Nanobody substitutions against a bacterial cytochrome c

The surface in question on this target, a bacterial cytochrome c of the mono- and diheme family, is made almost entirely of loops. It is rich in proline and also includes aromatic rings, a run of arginines and a few acidic residues.

Target sequence: MKTLKRACTAAGLFTLAAGLALPLAGRAQERDPDDLIQRGRYLAQVASCNDCHTPGYFMSGGQVPETLWLTGDNFGWRGPWGTTYGSNLRLYLQNLSEEEWIRDARTLRRRPPMPWFNLNIMEEDDLRALYHYIRSLGEPGEPAPAYVPPDQEPATAYARFPSPPPGE

Starting nanobody sequence: QVKLEESGGGLVQAGGSLRLSCAASGSTFRLFSMGWFRQAPGKEREFVADIMWGGGDTYYADSVKGRFTIYRDNYKNTVYLQMNSLKPEDTAVYYCNAVLWSTFITYWGQGTQVTVSS

Backbone model:
Amino acid sequence: MKTLKRACTAAGLFTLAAGLALPLAGRAQERDPDDLIQRGRYLAQVASCNDCHTPGYFMSGGQVPETLWLTGDNFGWRGPWGTTYGSNLRLYLQNLSEEEWIRDARTLRRRPPMPWFNLNIMEEDDLRALYHYIRSLGEPGEPAPAYVPPDQEPATAYARFPSPPPGE
Amino acid sequence: QVKLEESGGGLVQAGGSLRLSCAASGSTFRLFSMGWFRQAPGKEREFVADIMWGGGDTYYADSVKGRFTIYRDNYKNTVYLQMNSLKPEDTAVYYCNAVLWSTFITYWGQGTQVTVSS
């Protein structure tokens, strides 16, 4: 059969095929979006984002449906710094790119009780996970109330910080 | 215990500038958030500006925003209020205040008079 003469030619073709095996390495492994969302959901809980940014989360012991998570809260935190509110994070992040979010998280400053200093040191992959999780949540709803300076009384309910001991 | 001493007040013409200073003694300055309030004759004391600990957030009353700047120098244990484009309605006694974060006790200075003539 004339096919056997091509077997010697096939040895040359094998050498050429070995040169085509080069691109097996070097594909950067992108994170699975579901992995980011699962990680972000975990971080929103353990980093206490829900405690102040989800209505009723703190008082219910975390028994708030995820459909209401991170929509902001009308419950104020009042002290010598004025009255602050847990902002609507769904609304905040929908107006930022991932890159803008990471930059903001690294540099932002906030008033008590927001622990901005912990956010500033969060790992970049965890900040990405939070971004994708929060953006995967439903409609943002309305903004939380605006900051109230120390010489004004808020119109909302609030926790007052701190009081001296009674009587002395 | 903690003493706050304001200085830098005085008489200035409208459009002029002043810098108020408030020096803190008796405790570690890094432990304070610092602020300024003012009280015009016959009026209640009102918030002007404050600066949080750690080189943190600043906030300004609407009436002074863009004209006044608060900043602190932790080496000198001093907070400053730079007041630019002064108006006659800025005339008041200016009080420094400090909140000690370990106890949340609030301290007040004695005040410094600022008078802006037209």

All structures and outcomes here come from computation, and none has been measured in the laboratory. Numbering runs sequentially along each chain and follows no antibody scheme. Each step makes substitutions in the reference, meaning the best design so far, and is judged against it. Substituted residues always belong to the binder, whose variable loops are CDR1, CDR2 and CDR3.

Step 1. The starting nanobody has no reliable placement on the target, and so no contacts to go by. What follows from Gly54→Lys in CDR2 together with Ile105→Lys in CDR3? Prediction: The pair is expected to hurt, and the starting design remains the reference. The variant cannot be placed reliably either, so contacts offer no explanation.

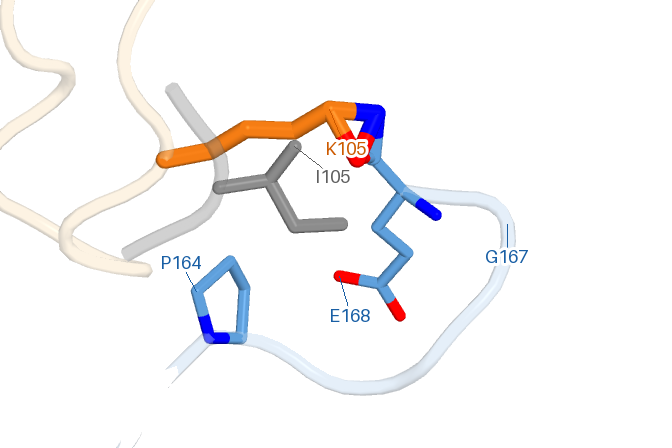
Ile105→Lys near target Pro164, Gly167 and Glu168, with the old side chain gray, the new one orange and target residues blue. The close-ups each come from a single predicted structure, whose polar contacts are dashed; the discussion ignores those that don't recur across predictions.

Step 2. Neither Ser33 in CDR1 nor Gly54 has a defined partner. How does the design fare with Ser33→Leu and Gly54→Met? Prediction: It is a better predicted binder and becomes the reference. A pose emerges in which Leu33 rests against target Pro80 and Trp81, while Met54 makes no lasting contact. Leucine plausibly helps by covering those nonpolar rings, although the two substitutions are not tested separately.

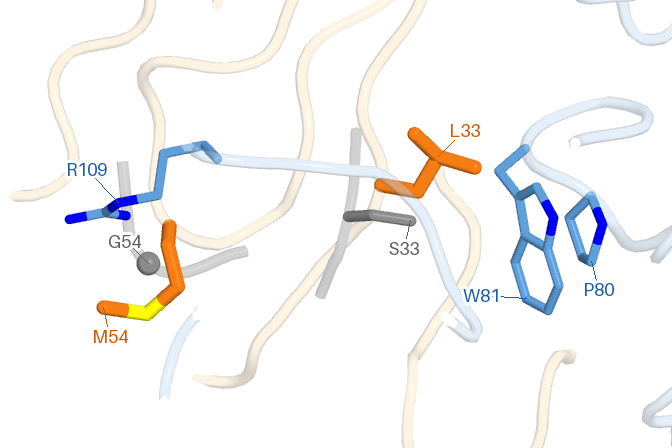
Ser33→Leu and Gly54→Met, with target Pro80, Trp81 and Arg109.

Step 3. Tyr59 in CDR2 lies against target Tyr147 and Pro149. What does Tyr59→Arg do? Prediction: It is predicted to be strongly deleterious and is discarded. The nanobody no longer has a dependable pose. Arginine's broad, charged tip may fit poorly here, but there are no contacts to confirm this.

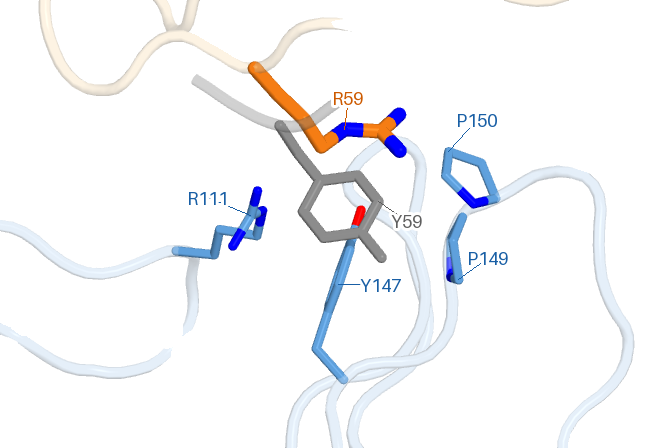
Tyr59→Arg, with target Arg111, Tyr147, Pro149 and Pro150.

Step 4. What if the same tyrosine, lying on target Tyr147 and Pro149, undergoes Tyr59→Asn? Prediction: The substitution is predicted to be neutral, and the reference keeps Tyr59. Asn59 loses touch with target Pro149 but stays against Tyr147 and forms a hydrogen bond to it. The polar bond may make up for the lost ring contact.

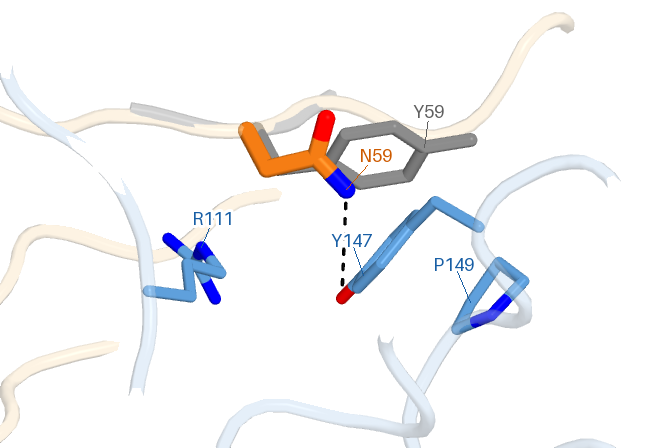
Tyr59→Asn, with target Arg111, Tyr147 and Pro149.

Step 5. Asp57 in CDR2 forms a salt bridge with target Arg111, and Tyr59 meets target Tyr147 and Pro149. What is the effect of Asp57→Tyr with Tyr59→Asp? Prediction: Together they are predicted to impair binding and are dropped. The pose becomes uncertain. An acid at position 59 apparently cannot stand in for the one at 57, though either substitution could be responsible.

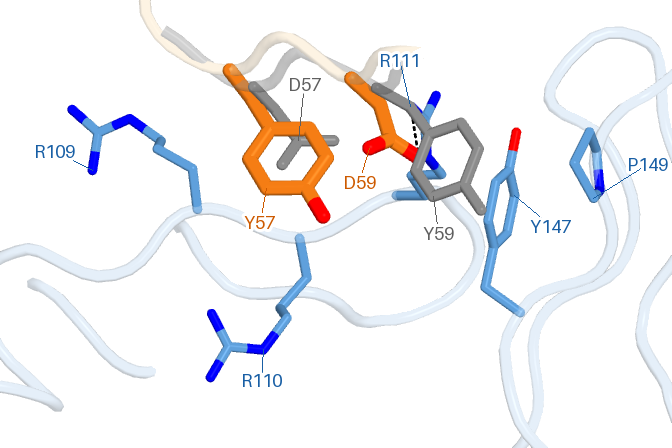
Asp57→Tyr and Tyr59→Asp, with target Arg109, Arg110, Arg111, Tyr147 and Pro149.

Step 6. With Asp57 still paired to target Arg111 in the reference, what comes of Asp57→Trp alone? Prediction: The variant is a poorer predicted binder and is set aside. It has no trustworthy placement. Tryptophan can stack on arginine, but the likely reading is that this site prefers a small, negatively charged partner to a bulky ring.

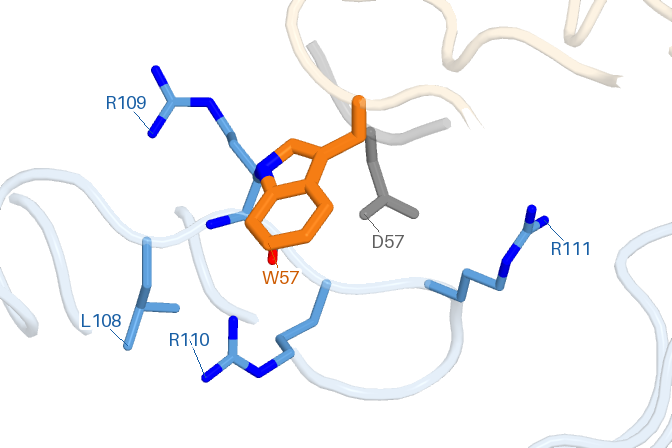
Asp57→Trp, with target Leu108, Arg109, Arg110 and Arg111.

Step 7. Asp50 in CDR2 also forms a salt bridge with target Arg111, while Phe104 in CDR3 touches target Pro80 and Pro162. What happens with Asp50→Arg and Phe104→Asn? Prediction: This is expected to hurt badly, and the reference stands. No clear pose survives. One substitution puts a positive charge where it would face an arginine, and the other takes a nonpolar ring away from prolines, so either or both could explain the decline.

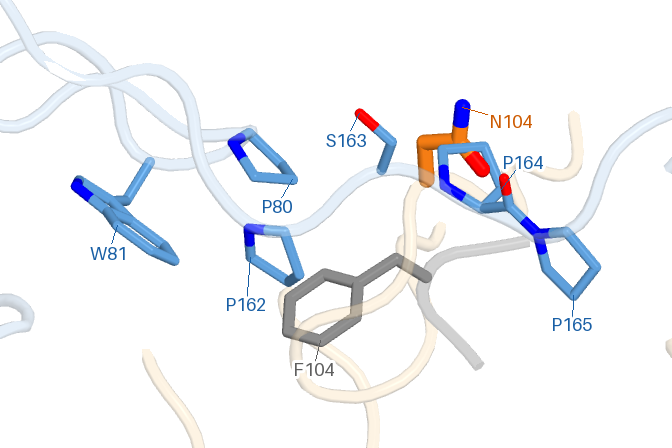
Phe104→Asn, with the variant laid onto the earlier design's pose, near target Pro80, Trp81, Pro162 and Pro165.

Step 8. Position 59 still holds the tyrosine that contacts target Tyr147 and Pro149. How does Tyr59→Lys compare? Prediction: It is predicted to improve binding and is carried forward. Lys59 lies along target Arg111 and Tyr147. Its slender, flexible chain may settle where arginine's broader tip cannot. Charge alone cannot be the reason, since the two positive residues give opposite outcomes.

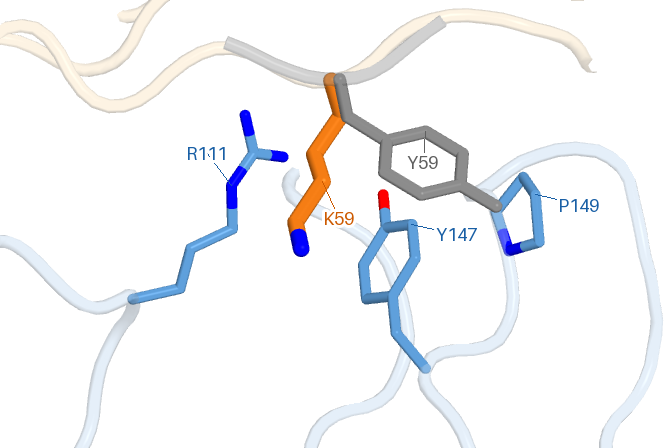
Tyr59→Lys, with target Arg111, Tyr147 and Pro149.

Step 9. In CDR3, Val99 sits against target Pro80, and Thr103 only grazes target Pro164 and Pro165. What do Val99→Trp and Thr103→Val bring? Prediction: The pair is predicted to be beneficial, and both enter the reference. Trp99 spans target Pro80 and Pro162, while Val103 has no consistent partner. Elsewhere, binder Phe32 gains contact with target Trp81 and Pro112, and binder Asp57 adds a backbone hydrogen bond with target Arg111. Binder Met52 and Trp53 leave target Trp81, and binder Ile105 eases away from target Glu168. The gain may come from this wider resettling, and neither substitution can claim it alone.

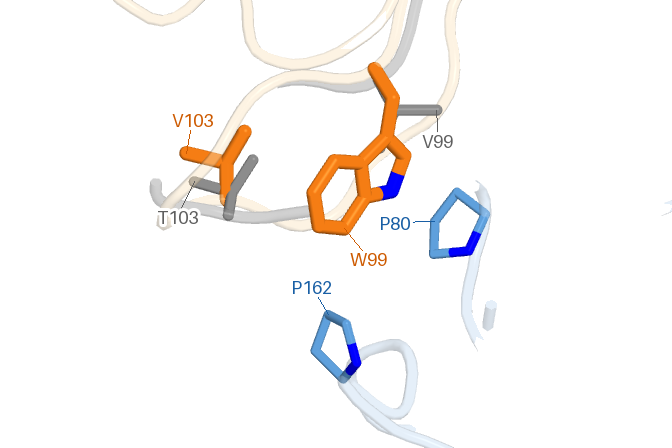
Val99→Trp and Thr103→Val, with target Pro80 and Pro162.

Step 10. Ile105 now just brushes target Glu168. What does Ile105→Lys do by itself? Prediction: It is expected to make little difference and is not adopted. Lys105 makes the same glancing contact and forms no salt bridge. Opposite charges probably gain little from so loose an encounter at the edge of an interface.

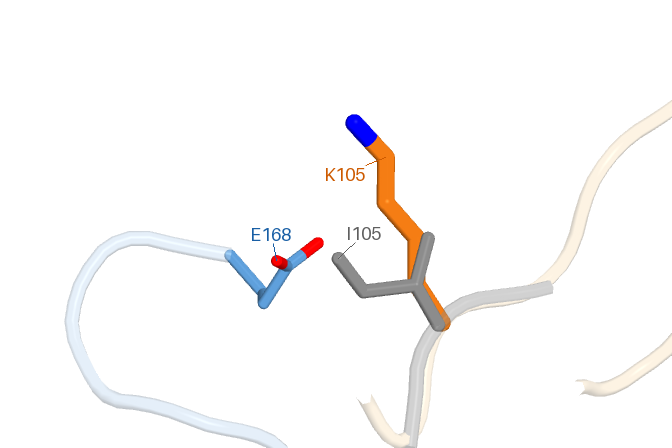
Ile105→Lys, with target Glu168.

Step 11. Trp99 covers target Pro80 and Pro162. What is the result of Trp99→Ala? Prediction: The change is predicted to be neutral, and the reference retains Trp99. Ala99 still reaches target Pro80 but not Pro162. The large ring thus seems dispensable in this design, which argues against crediting step 9 to its added proline contact.

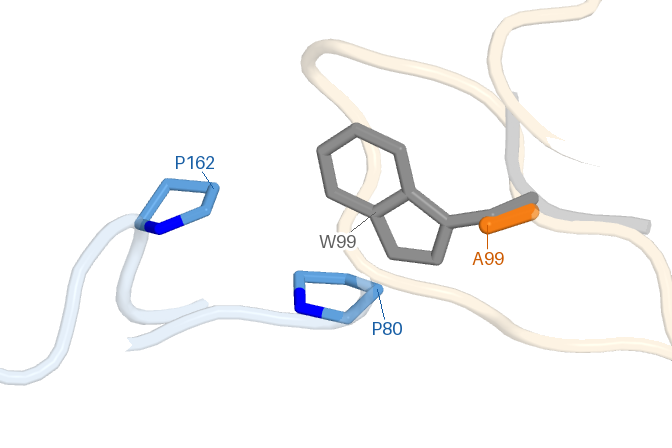
Trp99→Ala, with target Pro80 and Pro162.

Step 12. Leu33 rests on target Pro80 and Trp81, whereas Val103 has no regular contact. How do Leu33→Asn and Val103→Tyr fare? Prediction: They give a far poorer predicted binder and are not kept. Neither new residue holds on to the target. Binder Phe32 loses target Trp81 and Pro112, and binder Met52 also loses that proline. New contacts from binder Met54, Trp99 and Phe104 to target Trp116, Trp81 and Ser163, respectively, do not compensate. Losing leucine may unsettle the nonpolar cluster around it, though Tyr103 could contribute.

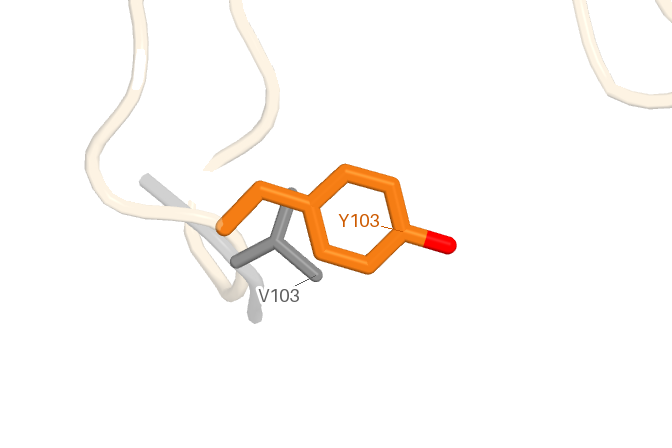
Val103→Tyr, with no target residue near enough to be drawn.

Step 13. Leu33 contacts target Pro80 and Trp81, and Met54 lightly touches Trp116 in a target helix. What follows from Leu33→Ala with Met54→Arg? Prediction: The combination is predicted to impair binding, leaving the reference unchanged. Arg54 lies against target Trp116 and binder Trp99 gains target Trp81, but Ala33 has no stable contact. Binder Phe32 and Met52 lose the same partners as in step 12. The repeated pattern suggests that Leu33 helps seat those residues, although neither step isolates it.

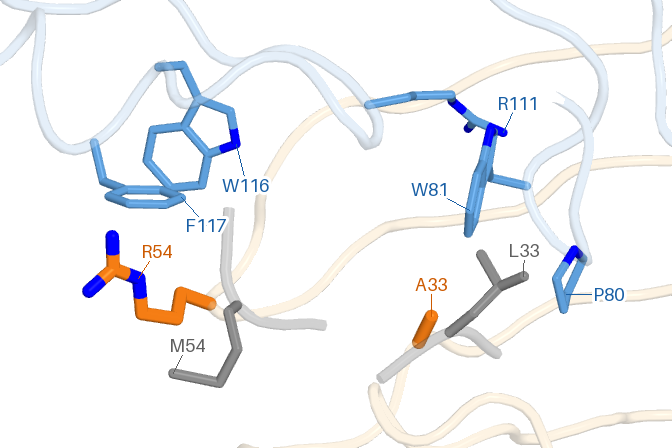
Leu33→Ala and Met54→Arg, with target Pro80, Trp81, Arg111, Trp116 and Phe117.

Step 14. Phe32 in CDR1 meets target Trp81 and Pro112, and Lys59 meets target Arg111 and Tyr147. What do Phe32→Trp and Lys59→Ser do? Prediction: They are expected to hurt greatly and are discarded. Trp32 touches target Pro80 and Trp81 but not Pro112. Ser59 touches target Tyr147 and hydrogen-bonds to it, without reaching Arg111. Binder Asp57 adds contact with target Arg111, but binder Phe47 loses its backbone hydrogen bond with target Asp151, and binder Trp99 leaves target Pro162. The larger ring, the shorter chain or both may shift how the nanobody sits.

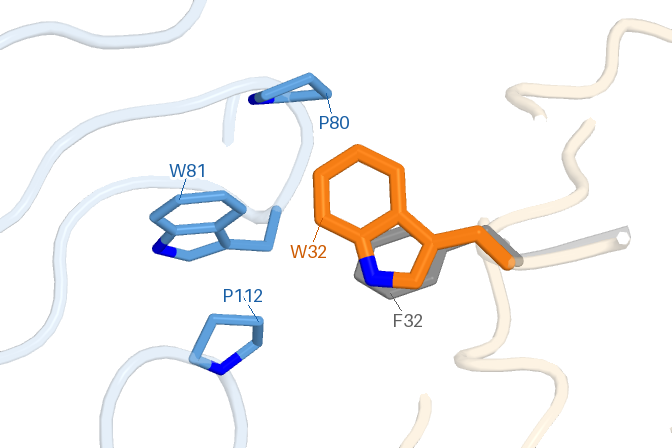
Phe32→Trp, with target Pro80, Trp81 and Pro112.

Step 15. Lys59 lies along target Arg111 and Tyr147, and Trp99 along target Pro80 and Pro162. What happens when Lys59→Tyr joins Trp99→Ala? Prediction: The pair is predicted to be strongly deleterious, so the reference holds. Tyr59 returns to target Tyr147 and Pro149, and Ala99 keeps only target Pro80. Binder Phe32 loses target Pro112, and binder Asp57 loses its backbone hydrogen bond with target Arg111. Because Trp99→Ala alone is neutral, the comparison points to the loss of lysine, perhaps made costlier by the missing tryptophan.

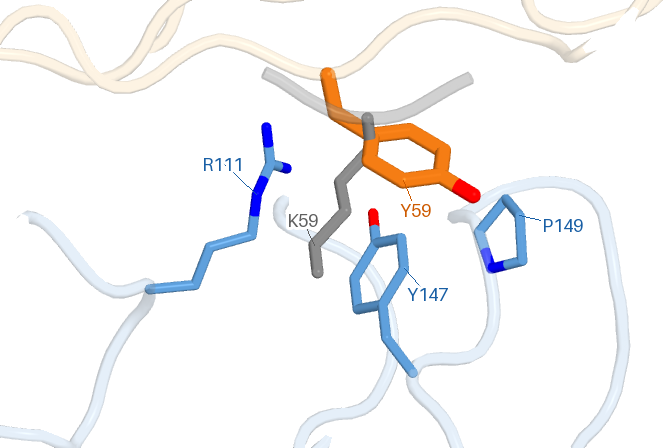
Lys59→Tyr, with target Arg111, Tyr147 and Pro149.

Step 16. Leu33 touches target Pro80 and Trp81, while Trp99 touches target Pro80 and Pro162. What comes of Leu33→Ser with Trp99→Thr? Prediction: Binding is predicted to be severely impaired, and neither is retained. The nanobody cannot be placed with confidence. Small polar side chains probably cover these rings poorly. Since position 99 tolerates alanine, the lost leucine is the likelier cause, though threonine is not tested alone.

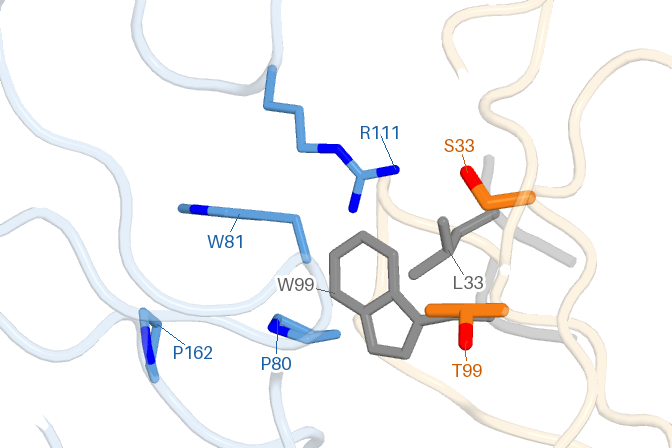
Leu33→Ser and Trp99→Thr, with target Pro80, Trp81, Arg111 and Pro162.

Step 17. Phe32 contacts target Trp81 and Pro112, and Asp50 holds target Arg111 through a salt bridge and a backbone hydrogen bond. How does the design respond to Phe32→Ile and Asp50→Gln? Prediction: It becomes a much poorer predicted binder, and the pair is dropped. The pose is again unresolved. Glutamine lacks the charge for a salt bridge and isoleucine lacks a flat aromatic face, so either loss may matter.

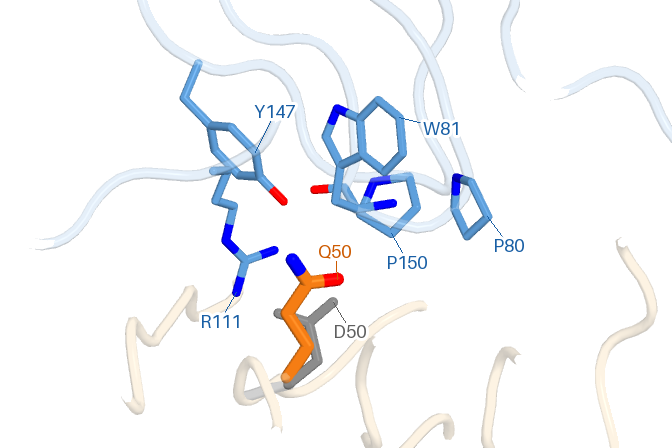
Asp50→Gln, with the variant laid onto the earlier design's pose, near target Pro80, Trp81, Arg111, Tyr147 and Pro150.

The best design overall is the reference from step 9, carrying Ser33→Leu, Gly54→Met, Tyr59→Lys, Val99→Trp and Thr103→Val. It is a far better predicted binder than the start, and its interface is modelled with moderate confidence.

Final nanobody sequence: QVKLEESGGGLVQAGGSLRLSCAASGSTFRLFLMGWFRQAPGKEREFVADIMWMGGDTKYADSVKGRFTIYRDNYKNTVYLQMNSLKPEDTAVYYCNAWLWSVFITYWGQGTQVTVSS

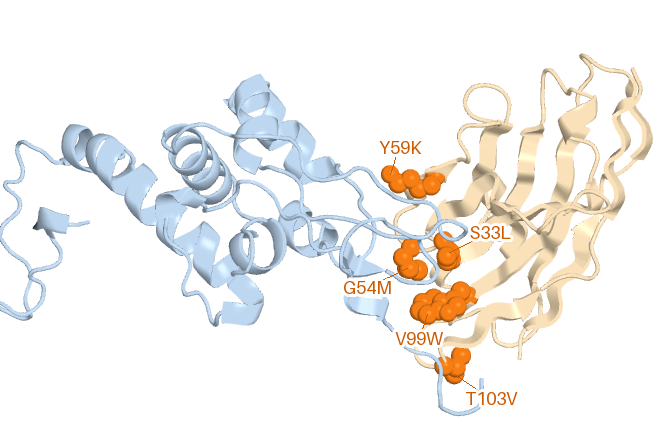
The whole final complex, with the target pale blue, the binder pale orange and side chains that differ from the start as orange spheres.

The predictions favor a binder that combines nonpolar cover for target Pro80, Trp81 and Pro112 with acidic partners for target Arg111. Binder Phe32 and Leu33 provide the cover, helped by Met52, and binder Asp50 and Asp57 provide the charge. At position 59, lysine is the best residue tried, lying along target Arg111 and Tyr147. Much of the evidence for positions 32, 33 and 50 comes from paired substitutions, so their individual importance is inferred.

Around this core, binder framework residues Phe37 and Phe47 meet the target loop from Pro149 to Asp151, and binder Gly55 makes a backbone hydrogen bond with target Arg109, though none of these is varied. Binder Phe104 adds a ring against target Pro162. There is some freedom in CDR3, where alanine at 99 or lysine at 105 is tolerated singly. The predictions disfavor designs that remove either aspartate, put a small or polar residue at 33, replace the phenylalanine at 32 or 104, or treat arginine as interchangeable with lysine at 59.